The target is the SCP domain-containing protein from Lentzea aerocolonigenes.

Target sequence: MLSTINQYRARHGAPPVRLDSSVSQVAQDWANRLQSRGGPSQHRPNNQFGEDIFWGSGGGENPDGFSRHGIDAFYGEGRGYNYSQEWNGSNINQNHALHFTALVWRSTNRIGVGLAQGRNGSYLVVNFAPAGNVLGQFRANVLPPR

Starting minibinder: MTSQELFERLRKALQDPEQRERFRELQEEFQRRVDEALESGSTLTVESDGYDVVFSRDTILSLGEDENGNLALVVQPPWSKPAR

A model of the two together, with the target as the first chain:
Amino acid sequence: MLSTINQYRARHGAPPVRLDSSVSQVAQDWANRLQSRGGPSQHRPNNQFGEDIFWGSGGGENPDGFSRHGIDAFYGEGRGYNYSQEWNGSNINQNHALHFTALVWRSTNRIGVGLAQGRNGSYLVVNFAPAGNVLGQFRANVLPPR
Amino acid sequence: MTSQELFERLRKALQDPEQRERFRELQEEFQRRVDEALESGSTLTVESDGYDVVFSRDTILSLGEDENGNLALVVQPPWSKPAR
Repeated sequence: MLSTINQYRARHGAPPVRLDSSVSQVAQDWANRLQSRGGPSQHRPNNQFGEDIFWGSGGGENPDGFSRHGIDAFYGEGRGYNYSQEWNGSNINQNHALHFTALVWRSTNRIGVGLAQGRNGSYLVVNFAPAGNVLGQFRANVLPPR
Repeated sequence: MTSQELFERLRKALQDPEQRERFRELQEEFQRRVDEALESGSTLTVESDGYDVVFSRDTILSLGEDENGNLALVVQPPWSKPAR
């Protein structure tokens, strides 16, 4: 997972992130809570980190495959992203890219990962520290691919 | 209270250490107004630092901690992608 994320980040000129155990504890706690409830996902309330969540019904897919599908799905949102415009919410392609922008956010330098799979569903939670997707800062932090 | 006034209260909530619970309440009200606008075929627009920002069902206004340790307004997608 980390190497895939850092390959995507390198494509966009973002420095590599490192896996942080305290950020991962937050991500894992939330993944466990989501899996315990089941159903559609929601963001952790009052979270200090950026957060991408990938959810699937059922619990049968192997952990590595599910996690890879999640990271690829986040990155794939960036197709058609307009790097020359500051994000302002007026463009649907920009709004559908917010997992991608978090993934490649230049100033983020640590991540945490939580994965919970069971009868109620599979939940991958990736937290980003410092938080990305800061209003007004997209052009500076979401760079076009090299 | 206008939606612009509500947005400004969200900004103020970032500056007060007691405001995390209040931020959540204001954020939930902001999201309700976004949903109401969409049900009427519209969007919710506020002015931020000299430019218009448009919120829809595809965006959630939230908070986060930036590189300098300051609280900042963050936009997040409201949903996770289902697995295939």

All structures and binding effects described here are predicted by computation rather than measured in a laboratory.

What does Y51M/I60S/E67L/P77L, spread over the binder's strands and loops, do to the starting design?

Result: Predicted binding is about the same, so the starting design remains the template. Leu77 keeps proline's backbone hydrogen bond to target His43 and its packing against Leu98 and His99. Met51 reaches target Glu86, but hydrogen bonds are lost elsewhere.

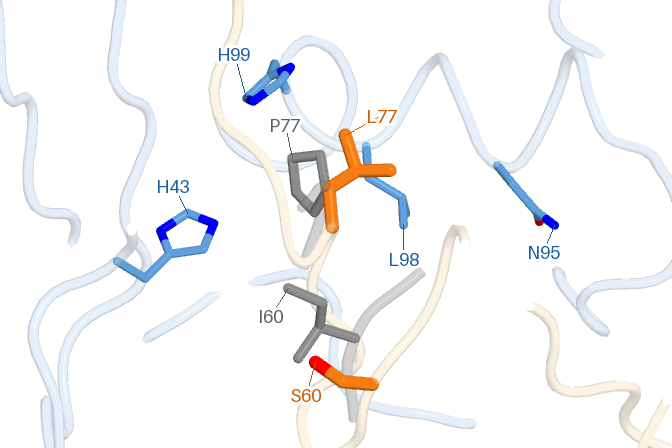
P77L and I60S with target His43, Leu98 and His99; old side chains are gray, new ones orange and target residues blue. Only one of the repeated predictions is pictured each time, with dashes for its possible hydrogen bonds; the text counts only contacts that most of the models share.

How does F23Y/D52S/V54G/K81L, in helix 2, strand 2 and the C-terminal loop, fare?

Result: The modelled interface deteriorates sharply, and the variant is discarded. No reliable bound arrangement emerges, so contacts cannot explain why. Flexible glycine may loosen strand 2, whose backbone paired with target Asn88.

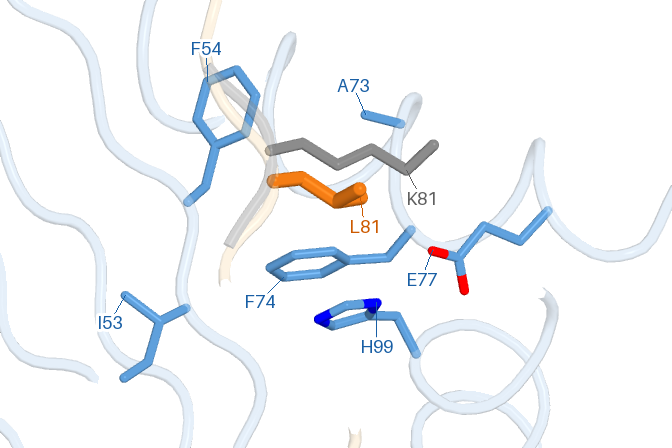
K81L with target Phe54, Ala73, Phe74 and Glu77.

What about V54K/S80G/K81L/P82A, mostly in the C-terminal loop?

Result: Predicted binding is stronger, and this becomes the template. Leu81 gives up lysine's salt bridge to target Glu77, but packs against Phe54 and Phe74 and adds a backbone hydrogen bond with Ile53. Gly80 bonds to target Ser41, and Ala82 rests against target Trp55. Leucine plausibly suits this aromatic patch, although no substitution can be credited alone.

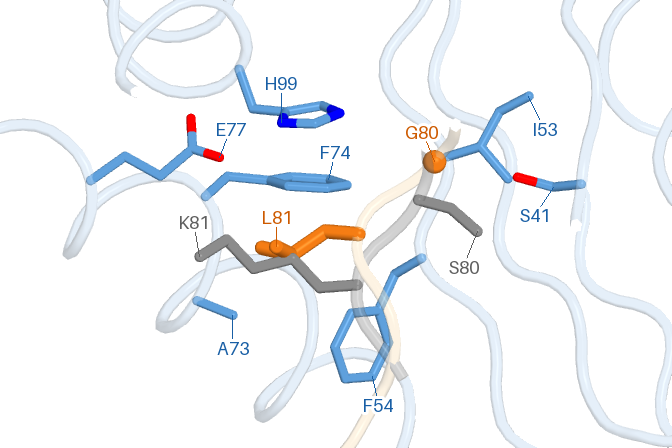
K81L and S80G with target Ser41, Ile53, Phe54 and Phe74.

What follows from E65L/V74L/V75I/P78S, in strands 3 and 4 and the loop beyond?

Result: The set is predicted to be tolerated, without enough benefit to be kept. Leu65 preserves the backbone bonds to target Gln48 and Ala131, which need no particular side chain. Leu74 trades target Asn133 for Ala131, and Ile75 adds contact with target Leu135.

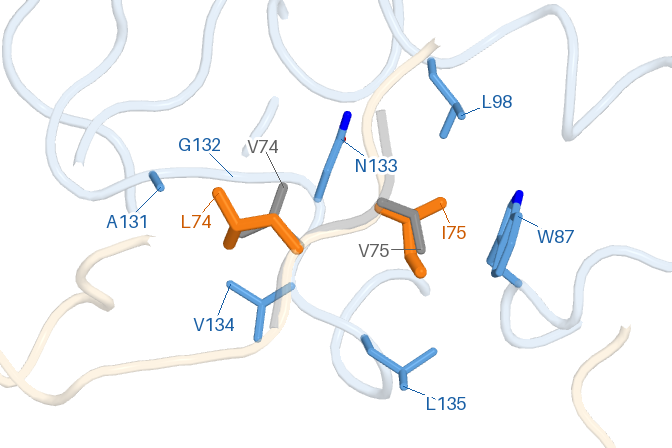
V75I and V74L with target Trp87, Leu98, Val134 and Leu135.

How does the template respond to F55L/E67P/L81T/A83L, in strand 2 and the loops?

Result: The combination is computed to be unfavorable and is dropped. Thr81 hydrogen-bonds to target Glu77 and His99 but loses Ala73, while Leu83 reaches target Phe66 and His69. Polar bonds may not repay the loss of leucine's nonpolar bulk, though the other substitutions could contribute.

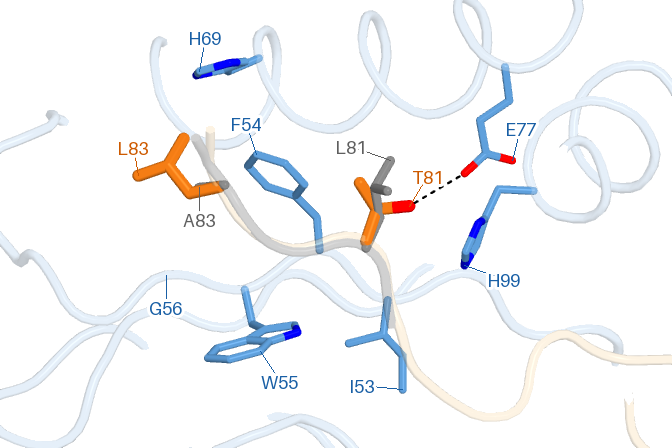
L81T and A83L with target Phe54, His69, Glu77 and His99.

What does L63F, in strand 3, do alone?

Result: The modelled interface improves, and Phe63 joins the template. Leucine only grazed target Asn47 and Gln48, whereas phenylalanine lies against Asn46. The broad ring probably covers this polar loop better, even though binder Ala72 loses contact with target Val134.

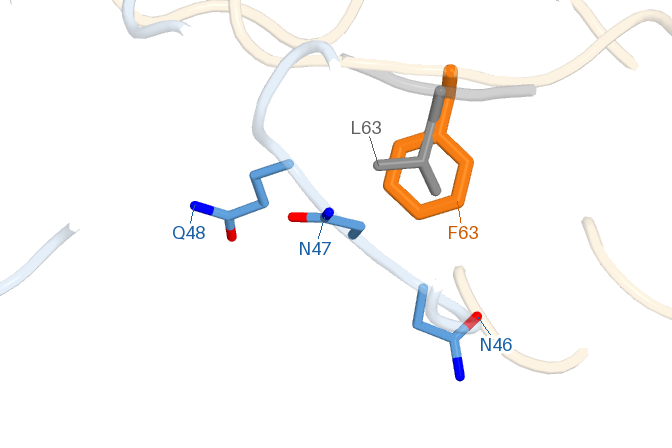
L63F with target Asn46, Asn47 and Gln48.

What happens when V75I adds one carbon in strand 4?

Result: It is predicted to impair binding, so valine stays. Isoleucine retains packing against target Trp87, Leu98 and Phe138, and adds Leu135 and another backbone hydrogen bond to Asn133. These gains do not explain the decline; crowding is one possibility.

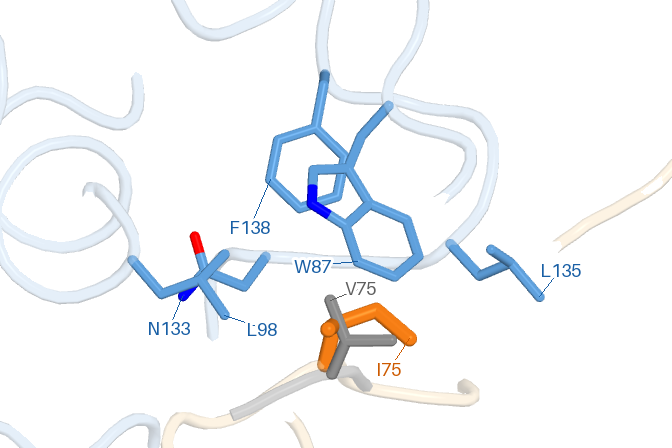
V75I with target Trp87, Leu98, Leu135 and Phe138.

How does a polar side chain, L73Q, fare in the same strand?

Result: Predicted binding is weaker, and leucine is retained. The backbone bond with target Leu135 survives, so the contacts offer no clear cause. An amide may be poorly suited beside that nonpolar residue.

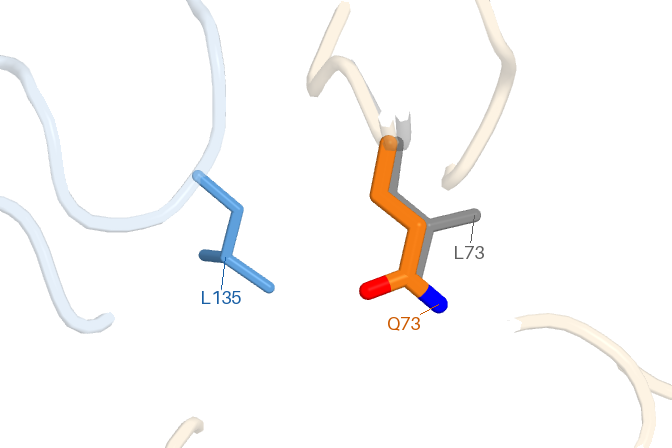
L73Q with target Leu135.

What is the effect of R24Y in helix 2?

Result: The modelled interface is about as good as before, and the template stands. Tyrosine hydrogen-bonds to target Asn46 as arginine did, adding packing and a bond to its backbone. A positive charge seems unnecessary here.

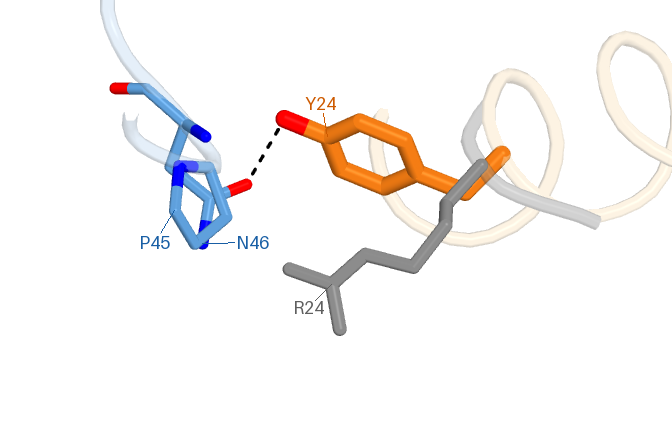
R24Y with target Pro45 and Asn46.

What happens when P77T replaces the proline just after strand 4?

Result: Threonine is predicted to be tolerated but is not adopted. It keeps the backbone bond to target His43 and contact with Leu98, losing His99. Proline's ring therefore appears dispensable.

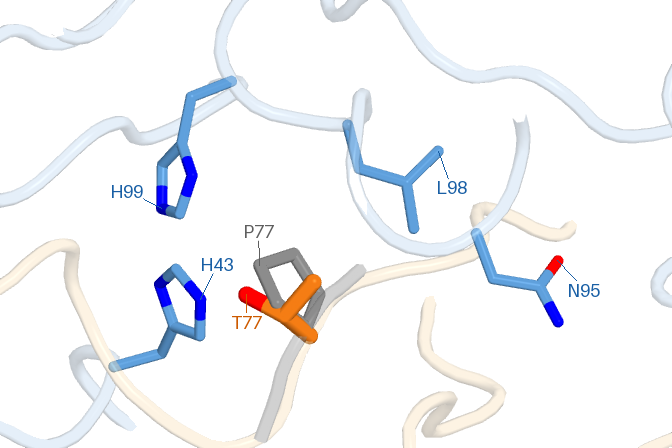
P77T with target His43, Leu98 and His99.

What does a positive charge in strand 2, Y51R, do?

Result: Predicted binding hardly moves, and tyrosine stays. Its ring lay against target Glu86 and Asn88, while arginine finds no lasting partner, despite the nearby acidic side chain.

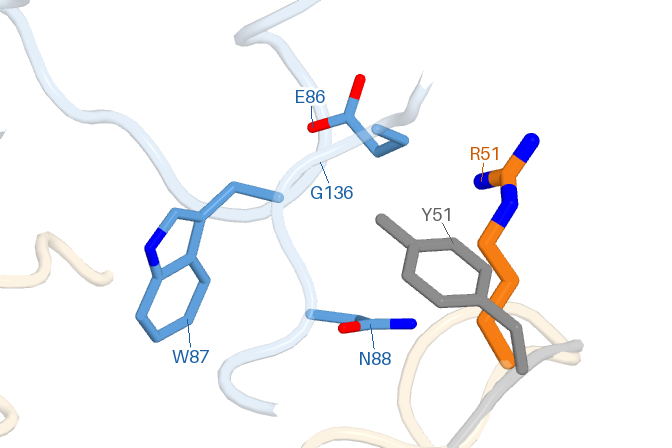
Y51R with target Glu86 and Asn88.

How does L73M, an unbranched nonpolar replacement in strand 4, compare with the template?

Result: It is predicted to be severely damaging and is rejected. Met73 keeps the backbone bond and packs against target Leu135, but binder Val53 loses that same partner. Binder Phe63 and Val74 also lose target Asn46 and Val134, respectively, despite gains elsewhere. With glutamine also unfavorable, leucine's shape may help position the surrounding strands.

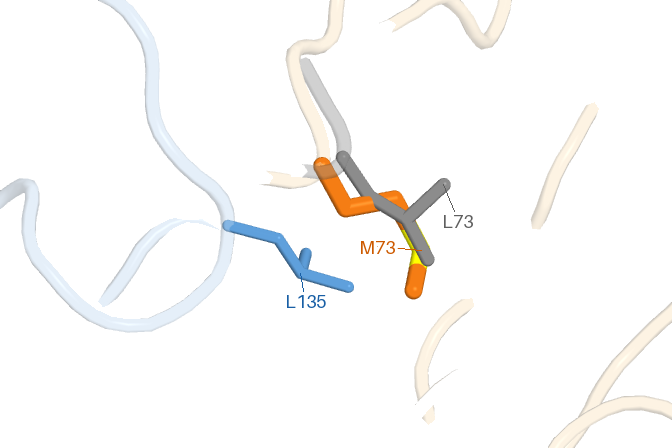
L73M with target Leu135.

What if Y51S puts a small side chain in strand 2?

Result: The substitution is computed to be neutral, leaving the template unchanged. Serine loses the packing against target Glu86 and Asn88, as arginine did, suggesting that this contact contributes little.

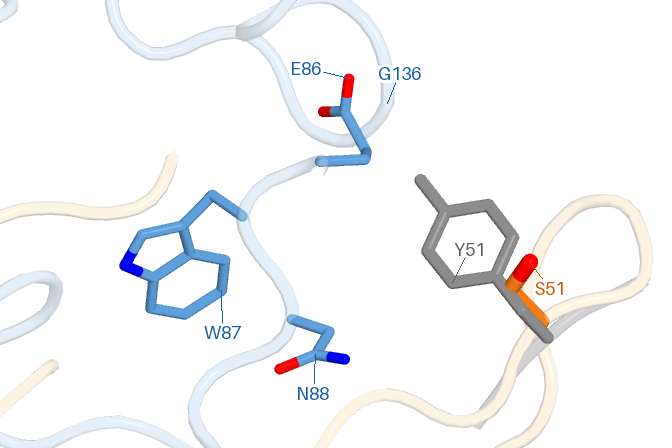
Y51S with target Glu86 and Asn88.

What comes of G64L/E65A/W79T/L81E, in strand 3 and the C-terminal loop?

Result: Predicted binding is far weaker, and none of these is kept. Ala65 loses the backbone bonds to target Gln48 and Ala131. Glu81 loses leucine's backbone pairing and packing, merely brushing target Trp55; its charge probably suits neither the aromatic patch nor nearby target Glu77. Thr79 gains hydrogen bonds to target Ser41, but individual effects cannot be separated.

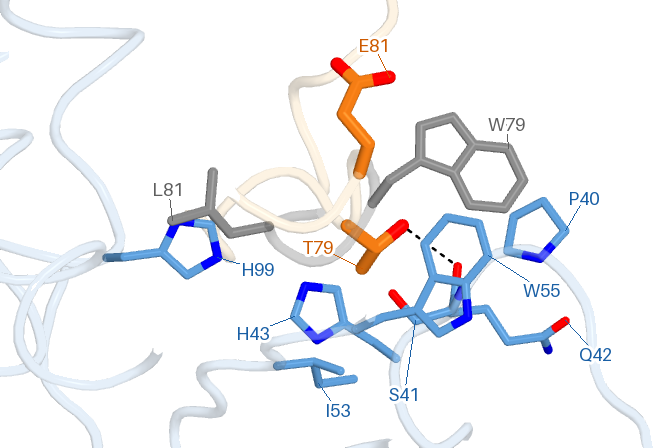
W79T and L81E with target Ser41, Gln42, Ile53 and Trp55.

How does R24Q/D58T/T59L/L71T fare, altering helix 2, the loop after strand 2, and strand 4?

Result: The modelled interface deteriorates greatly, so the template is retained. Thr58 loses aspartate's hydrogen bond to target His96, and Leu59 keeps target Trp87 but loses Asn95 and Leu98. Binder Glu65 also loses its backbone pairing, suggesting a wider shift that new bonds to target Asn95 do not offset.

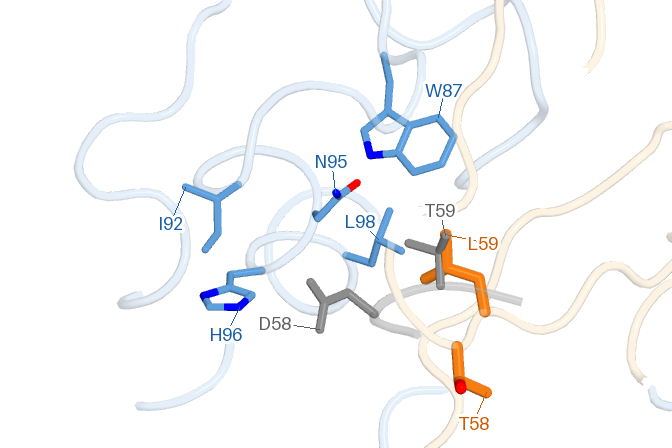
T59L and D58T with target Trp87, Asn95, His96 and Leu98.

What does D52N/D58E/F63I/P78E do across strands 2 and 3 and the loops?

Result: It is computed to be unfavorable and is set aside. Glu58 still bonds to target His96 but loses Asn95, Ile63 loses target Asn46, and binder Val75 loses target Leu98 and Phe138. This fits a preference for a ring at 63 without isolating it.

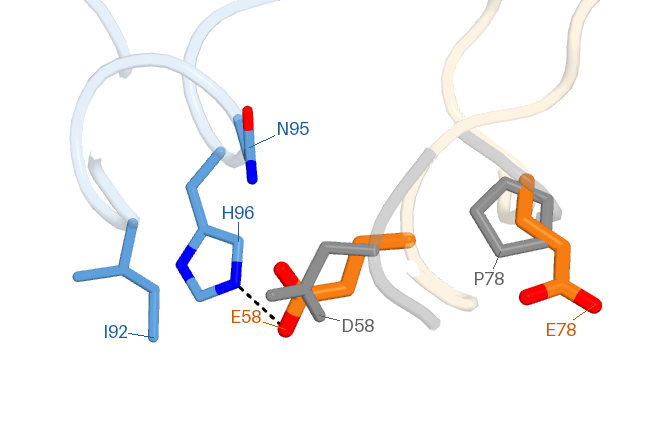
D58E and P78E with target Asn95 and His96.

The best design carries V54K/L63F/S80G/K81L/P82A. Its predicted binding is far stronger than that of the starting design, and its interface is modelled with confidence.

Final sequence: MTSQELFERLRKALQDPEQRERFRELQEEFQRRVDEALESGSTLTVESDGYDVKFSRDTILSFGEDENGNLALVVQPPWGLAAR

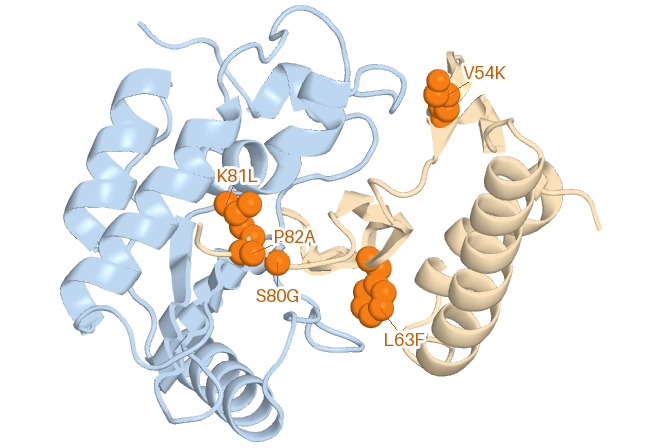
The final complex, with the target pale blue, the binder pale orange and side chains that differ from the start as orange spheres.

Against this target, the predictions favor an extended set of backbone hydrogen bonds: binder position 54 with target Asn88, 65 with Gln48 and Ala131, 73 with Leu135, 75 with Asn133, and 81 and 83 with the strand holding Ile53 and Trp55.

Among binder side chains, single substitutions support phenylalanine at 63 against target Asn46, leucine at 73, and compact valine at 75 against target Trp87, Leu98 and Phe138. Combined substitutions suggest, less firmly, nonpolar leucine at 81 against target Phe54 and Phe74, small residues on either side of it, and Asp58 and Thr59 beside target Asn95 and His96. Leu81 also appears in a strongly unfavorable variant, so its context matters. Binder positions 24, 51 and 77 accept the alternatives tried.

The predictions disfavor glutamine or methionine at 73, isoleucine alone at 75, and combinations that put a polar residue in place of Leu81 or glycine at 54. Added contacts do not reliably strengthen predicted binding, so the preferred side chain is one that fits while preserving the pairing and packing around it.